# Nanobody design review: human NLRP10

Target, human NLRP10 (NACHT, LRR and PYD domains-containing protein 10): SLVVLQGSAGTGKTTLARKMVLDWATGTLYPGRFDYVFYVSCKEVVLLLESKLEQLLFWCCGDNQAPVTEILRQPERLLFILDGFDELQRPFEEKLKKRGLSPKESLLHLLIRRHTLPTCSLLITTRPLALRNLEPLLKQARHVHILGFSEEERARYFSSYFTDEKQADRAFDIVQKNDILYKACQVPGICWVVCSWLQGQMERGKVVLETPRNSTDIFMAYVSTFLPPDDDGGCSELSRHRVLRSLCSLAAEGIQHQRFLFEEAELRKHNLDGPRLAAFLSSNDYQLGLAIKKFYSFRHISFQDFFHAMSYLVKEDQ

Starting nanobody, numbered sequentially: EVQLVESGGGLVQPGGSLRLSCAASGFTFSHYAMAWYRQAPGKGRELVAGITSEGYTSYADSVKGRFTISRDNAKNTLYLQMNSLRPEDTAVYYCAAQRSAFYTWGTPDYWGQGTLVTVSS

Predicted starting complex, target first:
């Protein structure tokens, strides 16, 4: 079967997908149903050296000795989770063109169109905006919407996020008194941003902040809390603004070229120190042949979208 | 060189508690899913609990409610708090790491040497 799991940025699609793999491995999800579950990050597919099914399986298993013949013997007992279809990178398509292949011949498109392994199960996660590109590939798909946190789930999230029950109560009280903030926390990614922001404020000894009026204000509150501040007295507003402009520039260049993974050299091109900006950028090591290479991404696609949108305002201030 | 070193095993009476630790080095700990497996005498290894790089947890039915997996990315350490221990929990417990983005669960990239937990009266 084929299921399309859709939801706005930050609704927990990737987290759910990764938890599903773990739950399957422990026997609590789909017991006896699948012999193998493969997680495929669409933003990372560009890193594959080849676009053949065998290579995808080696990549997913982390082992060039994976029993490909055994795995493919019963394709109906396989589940592929294709996470983040909206994050499929343009350089991947350019790589295909250099090999004389069209996007229709890519492994992912052949899987989705049921031309390769037509009896396997597929779960595809995506943002709704990418459905225009996905729907023409689908034949018989069940669509599922992630709506976000219920009111009870939001309360539980705050209780689990803060180690101190009093901090959790104070943080949740602030959020409940701001209808915009409370509604925004229905989105798990935003809920995390808000909790992180409030925790950062409490750790710095700061008191109740001005009320965010929209999602932009929420992200700006986070930025103001975690972008290297004037704490050391040597960092000026100009220095913080330079780092902010660099993040906006990286995000804008990424969106313009439909890129979501960045090499360390690209960060240096934008004068960004990835390790010092862990609040905004995460890194992963990837095996590329015999080499291990580090790539950076924004902690969430919502940050890349936010900084991209912000880049138009920064350019106007030139 | 990758190393996973378990500690905290020992002899405990039924109903007792133990806390296992796994110190990791040689890889970027925060980017890996981590798990505890166990192997009772004469049996195969079974997955006991797992935790994703984002902190989501999952447990085998046999330990749900009694065991708690956790991780401290600042210390590169994985933990398993085992409460209400039973004789059937007697096994060698192994720490395992697997790349969260690319691996089928149950095929770890790295294994520890194991620590023995014995639950007997």
């Amino acid at each position: 079967s084929l299921v399309v799991l859709q939801g706005s940025a930050g609704t927990g699609k990737t987290t759910l997908a990764r938890k599903m793999v773990l739950d399957w491995a422990t026997g609590t999800l789909y017991p006896g149903r699948f012999d193998y579950v493969f997680y495929v990050s669409c933003k990372e597919v560009v890193l594959l050296l080849e676009s053949k099914l065998e290579q995808l399986l080696f990549w997913c298993c982390g082992d060039n000795q994976a029993p490909v013949t055994e795995i493919l013997r019963q394709p109906e007992r396989l589940l592929f989770i294709l996470d983040g279809f909206d994050e499929l990178q343009r350089p991947f398509e350019e790589k295909l063109k250099k090999r004389g292949l069209s996007p229709k011949e890519s492994l992912l498109h052949l899987l989705i169109r049921r031309h390769t392994l037509p009896t396997c199960s597929l779960l595809i996660t995506t943002r709704p905006l990418a459905l225009r590109n996905l729907e023409p590939l689908l034949k018989q798909a069940r669509h599922v919407h992630i709506l976000g946190f219920s009111e009870e789930e939001r309360a539980r999230y705050f209780s689990s996020y803060f180690t101190d029950e009093k901090q959790a109560d104070r943080a949740f009280d602030i959020v409940q008194k701001n209808d915009i903030l409370y509604k925004a926390c229905q989105v798990p990614g935003i809920c995390w941003v808000v909790c992180s922001w409030l925790q950062g404020q409490m750790e710095r000894g700061k008191v109740v902040l001005e009320t965010p009026r929209n999602s932009t204000d929420i992200f700006m509150a986070y930025v103001s809390t975690f972008l290297p501040p004037d704490d050391d007295g040597g960092c000026s507003e100009l220095s913080r603004h330079r780092v902010l402009r660099s993040l906006c520039s990286l995000a804008a260049e990424g969106i313009q070229h439909q890129r979501f993974l960045f090499e360390e050299a690209e960060l240096r091109k934008h004068n960004l120190d990835g390790p010092r900006l862990a609040a905004f950028l995460s890194s992963n090591d990837y095996q590329l042949g015999l080499a291990i290479k580090k790539f950076y991404s924004f902690r969430h696609i919502s940050f890349q979208d936010f900084f991209h949108a912000m880049s138009y305002l920064v350019k106007e201030d030139q | 060189e990758v190393q996973l070193v378990e500690s905290g095993g020992g002899l405990v009476q039924p109903g007792g508690s133990l806390r296992l630790s796994c110190a990791a080095s040689g890889f970027t700990f925060s980017h890996y899913a981590m798990a505890w497996y166990r192997q009772a005498p004469g049996k195969g290894r079974e997955l006991v609990a797992g935790i994703t790089s984002e902190g989501y947890t999952s447990y085998a039915d046999s330990v749900k409610g009694r065991f708690t997996i956790s991780r401290d990315n600042a210390k590169n350490t994985l933990y398993l708090q085992m409460n209400s221990l039973r004789p059937e929990d007697t096994a060698v417990y192994y720490c395992a790491a697997q790349r969260s983005a690319f691996y089928t669960w149950g095929t770890p990239d790295y294994w520890g040497q194991g620590t023995l937990v014995t639950v007997s009266s």

All structures and binding effects described here are computed predictions; none has been measured experimentally.

## The CDR loops

The first variant combines p.Ser100Asp, p.Ala101Gly and p.Thr107Tyr in CDR3 and ranks as poorly as the starting design. Neither can be placed reliably on the target, so the start remains the baseline.

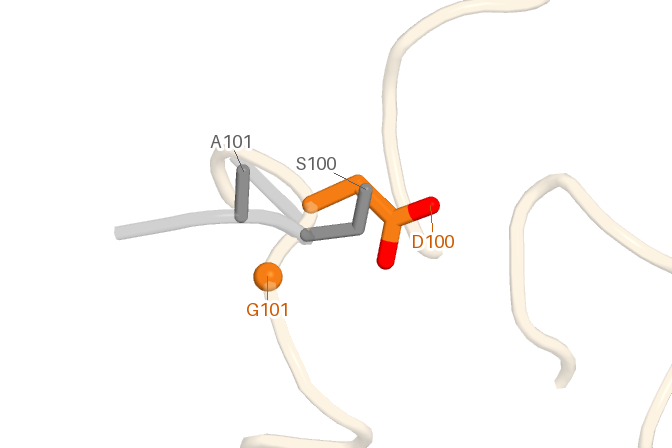
Binder substitutions p.Ser100Asp and p.Ala101Gly, with the old binder overlaid on the new pose, old side chains gray and new ones orange; no target residue (otherwise blue) is near enough to draw. The close-ups each come from a single predicted structure, whose polar contacts are dashed; only those that persist from model to model count as bonds in the text.

Pairing p.Ala33Trp in CDR1 with p.Ala101Gly leaves the ranking equally poor. There is still no dependable binding mode to interpret.

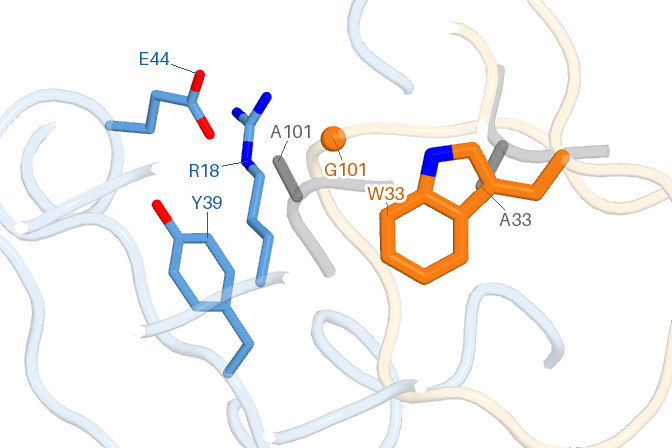
Substitutions p.Ala33Trp and p.Ala101Gly, with target Arg18, Tyr39 and Glu44.

In CDR2, p.Gly50Leu with p.Thr57Leu ranks no better than the start. The added hydrophobic bulk leaves the nanobody's placement uncertain.

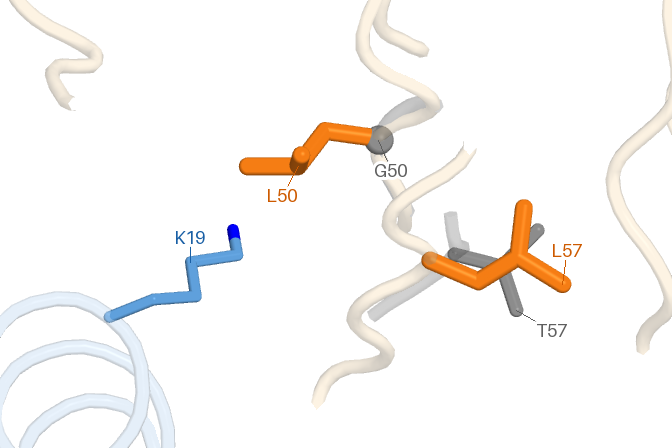
Substitutions p.Gly50Leu and p.Thr57Leu, with target Lys19 and the old binder overlaid.

Together, p.Ala101Gly and p.Thr107Tyr give a far better predicted binder, which becomes the baseline. A well-defined complex appears: binder Gly101 forms a backbone-to-backbone hydrogen bond with Ser41 in a target strand, and binder Tyr107 rests against target Cys61 and Pro67. Glycine plausibly lets the loop approach the strand while the ring adds packing surface, though neither substitution is tested alone. The first variant differs only by Asp100, so aspartate there appears to obstruct this arrangement.

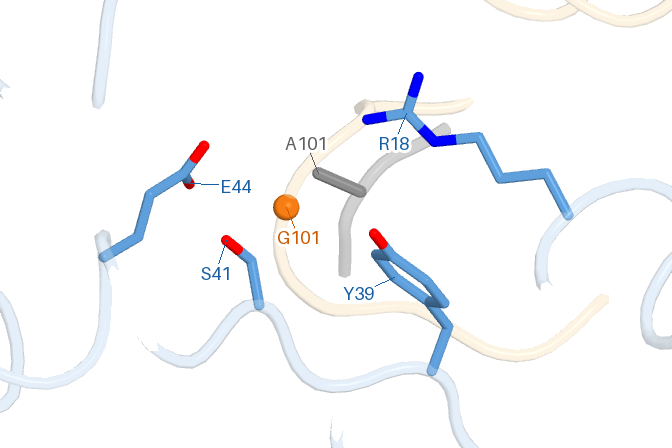
Substitution p.Ala101Gly, with target Arg18, Tyr39, Ser41 and Glu44.

## The flanks of CDR3

Adding p.Ala33Ser, p.Ser100Glu and p.Asp109Arg leaves predicted binding about the same. Binder Glu100 forms a salt bridge with target Arg18, replacing the serine's backbone hydrogen bond, but binder Glu54 loses its own bridge to that arginine, suggesting an even trade. Binder position 33 still lacks a steady partner, and Arg109 only grazes target Gly62 and Asp63. None is kept.

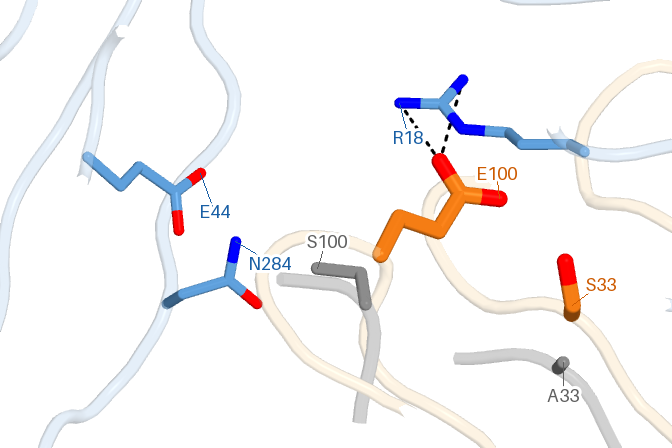
Substitutions p.Ser100Glu and p.Ala33Ser, with target Arg18, Glu44 and Asn284.

The calculation is similarly indifferent to p.Ser100Met, p.Asp109Arg and p.Tyr110His, so the baseline stands. Binder Met100 lies against target Asn284 instead of bonding to Arg18. Binder Arg109 gains a salt bridge with target Asp63 and a hydrogen bond to Gln287, while binder position 110 stays unengaged. Losses elsewhere, including binder Thr52 against target Leu22, may cancel these gains.

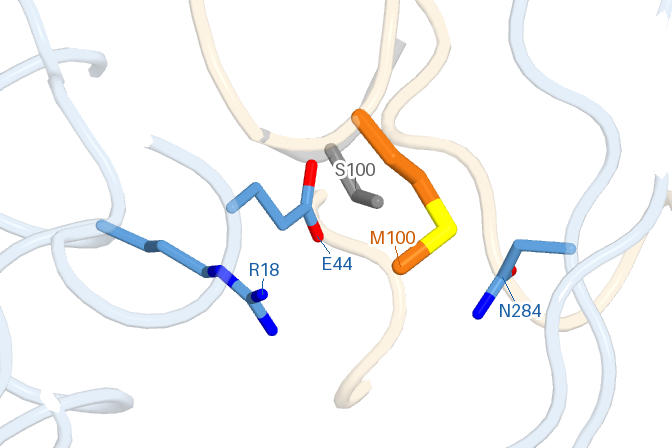
Substitution p.Ser100Met, with target Arg18, Glu44 and Asn284.

On its own, p.Ala97Arg is predicted to improve binding and is carried forward. Neither residue, at the base of CDR3, contacts the target steadily, so the effect is probably indirect. Binder His31 gains hydrogen bonds to target Arg299 and the Ala278 backbone, while binder Thr104 loses a backbone bond with target Cys60. Arginine may alter how the loops sit.

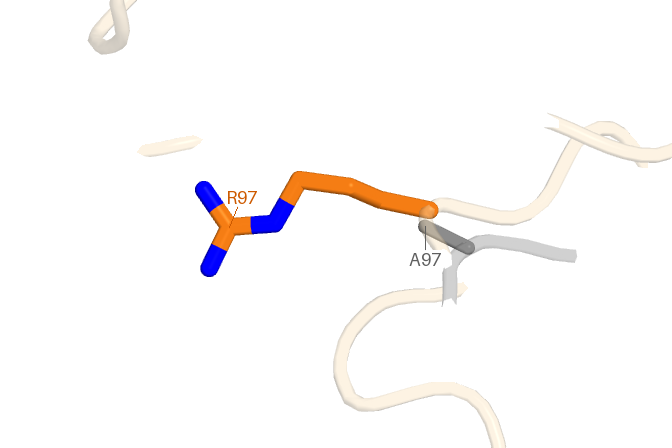
Substitution p.Ala97Arg, with no target residue close enough to draw.

## CDR1 and the neighboring loops

A variant carrying p.His31Asn, p.Tyr56Ser and p.Tyr107Phe ranks about level with the new baseline and is not retained. Binder Asn31 exchanges the histidine's contacts for a hydrogen bond to the target's Ser283 backbone. In CDR2, Ser56 still touches target Lys19 but lacks the tyrosine's bond to Asp23. Binder Phe107 keeps target Cys61 and Gln65 while losing Pro67, which suggests that the hydroxyl is dispensable in this combination.

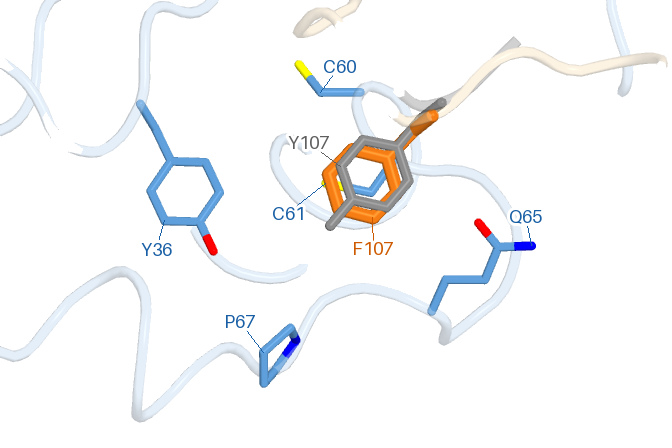
Substitution p.Tyr107Phe, with target Tyr36, Cys60, Cys61, Gln65 and Pro67.

The reversion p.Arg97Ala, combined with p.Asp109Arg, is slightly disfavored by the calculation. Binder Arg109 gains a hydrogen bond to target Gln287, but binder His31 loses its bonds to target Ala278 and Arg299. This undoes the contacts that arrived with Arg97, consistent with an indirect role for that residue, which stays in the baseline.

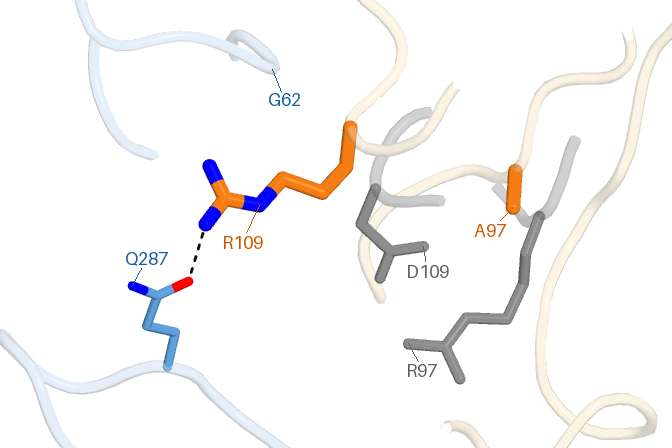
Substitutions p.Arg97Ala and p.Asp109Arg, with target Gly62 and Gln287.

Predicted binding hardly changes with p.Ser30Asp in CDR1, which is not adopted. Where serine only brushes target Arg299, aspartate forms a salt bridge, but binder His31 lets go of target Arg299 and Ala278. The two neighbors may be competing for one arginine.

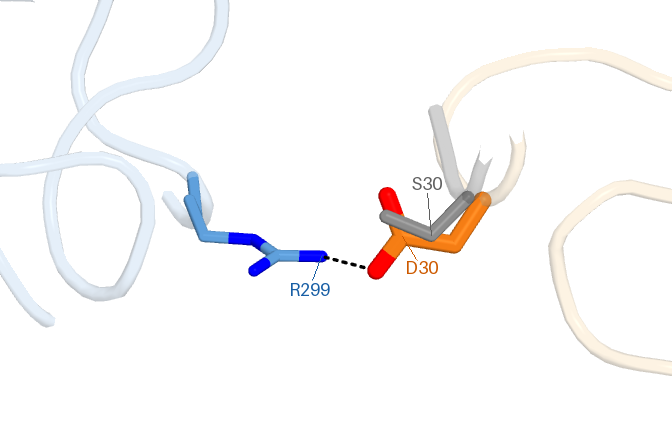
Substitution p.Ser30Asp, with target Arg299.

Combining p.Ser30Asp, p.Ser100Glu and p.Gly106Asn also ranks about the same, leaving the baseline unchanged. Binder Asp30 again pairs with target Arg299, and Glu100 maintains a link to target Asn284 through a backbone hydrogen bond. Unlike glycine, binder Asn106 reaches target Trp24 and Tyr36 and bonds to the Asp35 backbone. Hydrogen bonds lost by binder His31 and Tyr32 may offset these additions.

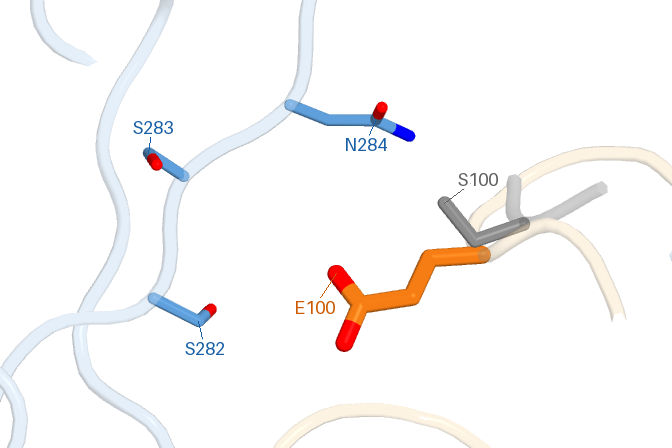
Substitution p.Ser100Glu, with target Ser282, Ser283 and Asn284.

## Binder position 100 and the surrounding loops

With p.Ser30Asp, p.Glu54Ser, p.Ser100Glu and p.Asp109Arg, the nanobody is predicted to bind far more weakly, and the set is dropped. Binder Ser54 loses the glutamate's salt bridge with target Arg18, which binder Glu100 takes over. Binder Asp30 and Arg109 engage target Arg299 and Gln287, respectively. However, the pose shifts, separating binder Gly101 from target Ser41 and binder Phe102 from target Val40. New charge pairs apparently cannot compensate for a disturbed strand contact. Only p.Glu54Ser is absent from earlier neutral variants, making it a suspect, but its effect is not isolated.

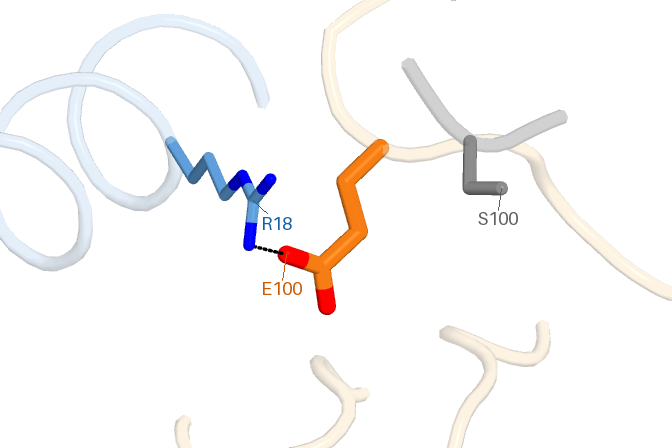
Substitution p.Ser100Glu, with target Arg18 and the old binder overlaid.

The combination of p.His31Asn, p.Ser100Glu and p.Gly106Asn is predicted to bind more tightly and becomes the baseline. Binder Asn31 gives up the histidine's contacts, and Glu100 merely skims target Tyr39, without the serine's bond to target Asn284. Binder Asn106 again settles against target Trp24 and Tyr36 and bonds to the Asp35 backbone, while binder Arg99 gains contacts with target Cys60 and Cys61. A better-seated CDR3 is a plausible explanation. However, Glu100 and Asn106 bring no gain alongside Asp30 and His31, so the benefit seems to depend on CDR1 too.

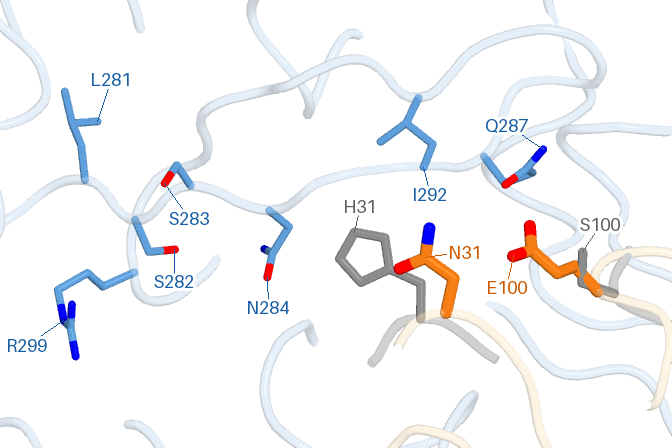
Substitutions p.His31Asn and p.Ser100Glu, with target residues including Ser282, Asn284 and Arg299.

Introducing p.Tyr56Glu and p.Glu100Trp yields a far poorer predicted binder. No reliable complex remains, so new contacts cannot explain the result. In the baseline, binder Tyr56 lies against target Lys19 and hydrogen-bonds to Asp23. Glutamate might be repelled by that aspartate, or tryptophan might crowd the strand around target Tyr39; the variant cannot separate these possibilities.

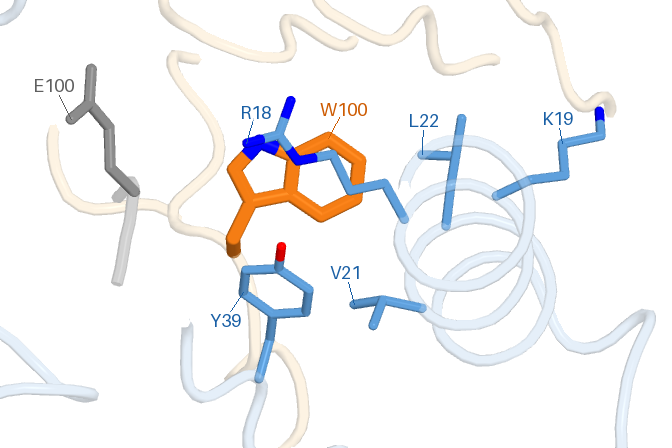
Substitution p.Glu100Trp, with target Arg18, Lys19, Val21, Leu22 and Tyr39 and the old binder overlaid.

## The whole interface

The best design carries p.His31Asn, p.Ala97Arg, p.Ser100Glu, p.Ala101Gly, p.Gly106Asn and p.Thr107Tyr. It ranks far better than the start and has a confidently predicted interface.

Its sequence: EVQLVESGGGLVQPGGSLRLSCAASGFTFSNYAMAWYRQAPGKGRELVAGITSEGYTSYADSVKGRFTISRDNAKNTLYLQMNSLRPEDTAVYYCARQREGFYTWNYPDYWGQGTLVTVSS

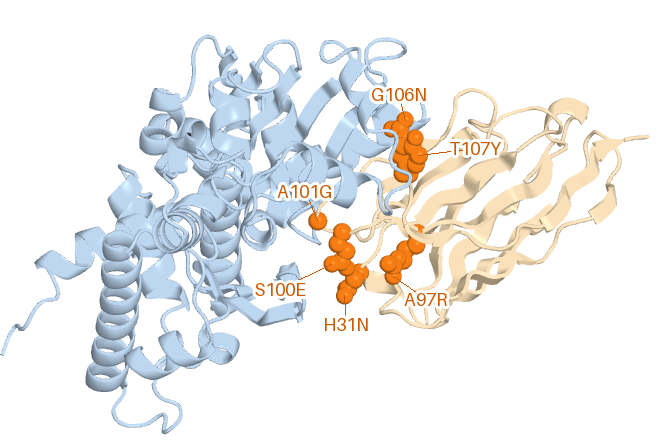
The final complex, with the target pale blue, the binder pale orange and side chains that differ from the start as orange spheres.

The predictions favor a CDR3 that runs along the target's Val37–Ser41 strand, hydrogen-bonded through binder Gly101, Tyr103 and Thr104. Large aromatics cover the adjacent hydrophobic surfaces: binder Phe102 meets target Val40, Val45, Leu56 and Trp59, and binder Trp105 meets target Val21, Leu22 and Ala25, although neither position is varied. The favored loop combines glycine at 101, a small polar asparagine at 106 and an aromatic ring at 107, with Arg97 apparently supporting it indirectly. In CDR2, acidic Glu54 pairs with target Arg18, while the hydroxyl-bearing binder residues Tyr56 and Ser58 bond to target Asp23.

The calculations disfavor aspartate at binder position 100, although serine, glutamate and methionine are accommodated. They also disfavor Glu56 together with Trp100, and the Ser54-containing combination that disturbs the strand pairing. Extra salt bridges from binder positions 30, 100 or 109 bring no predicted gain in these variants, so preserving CDR3's fit against the strand takes priority.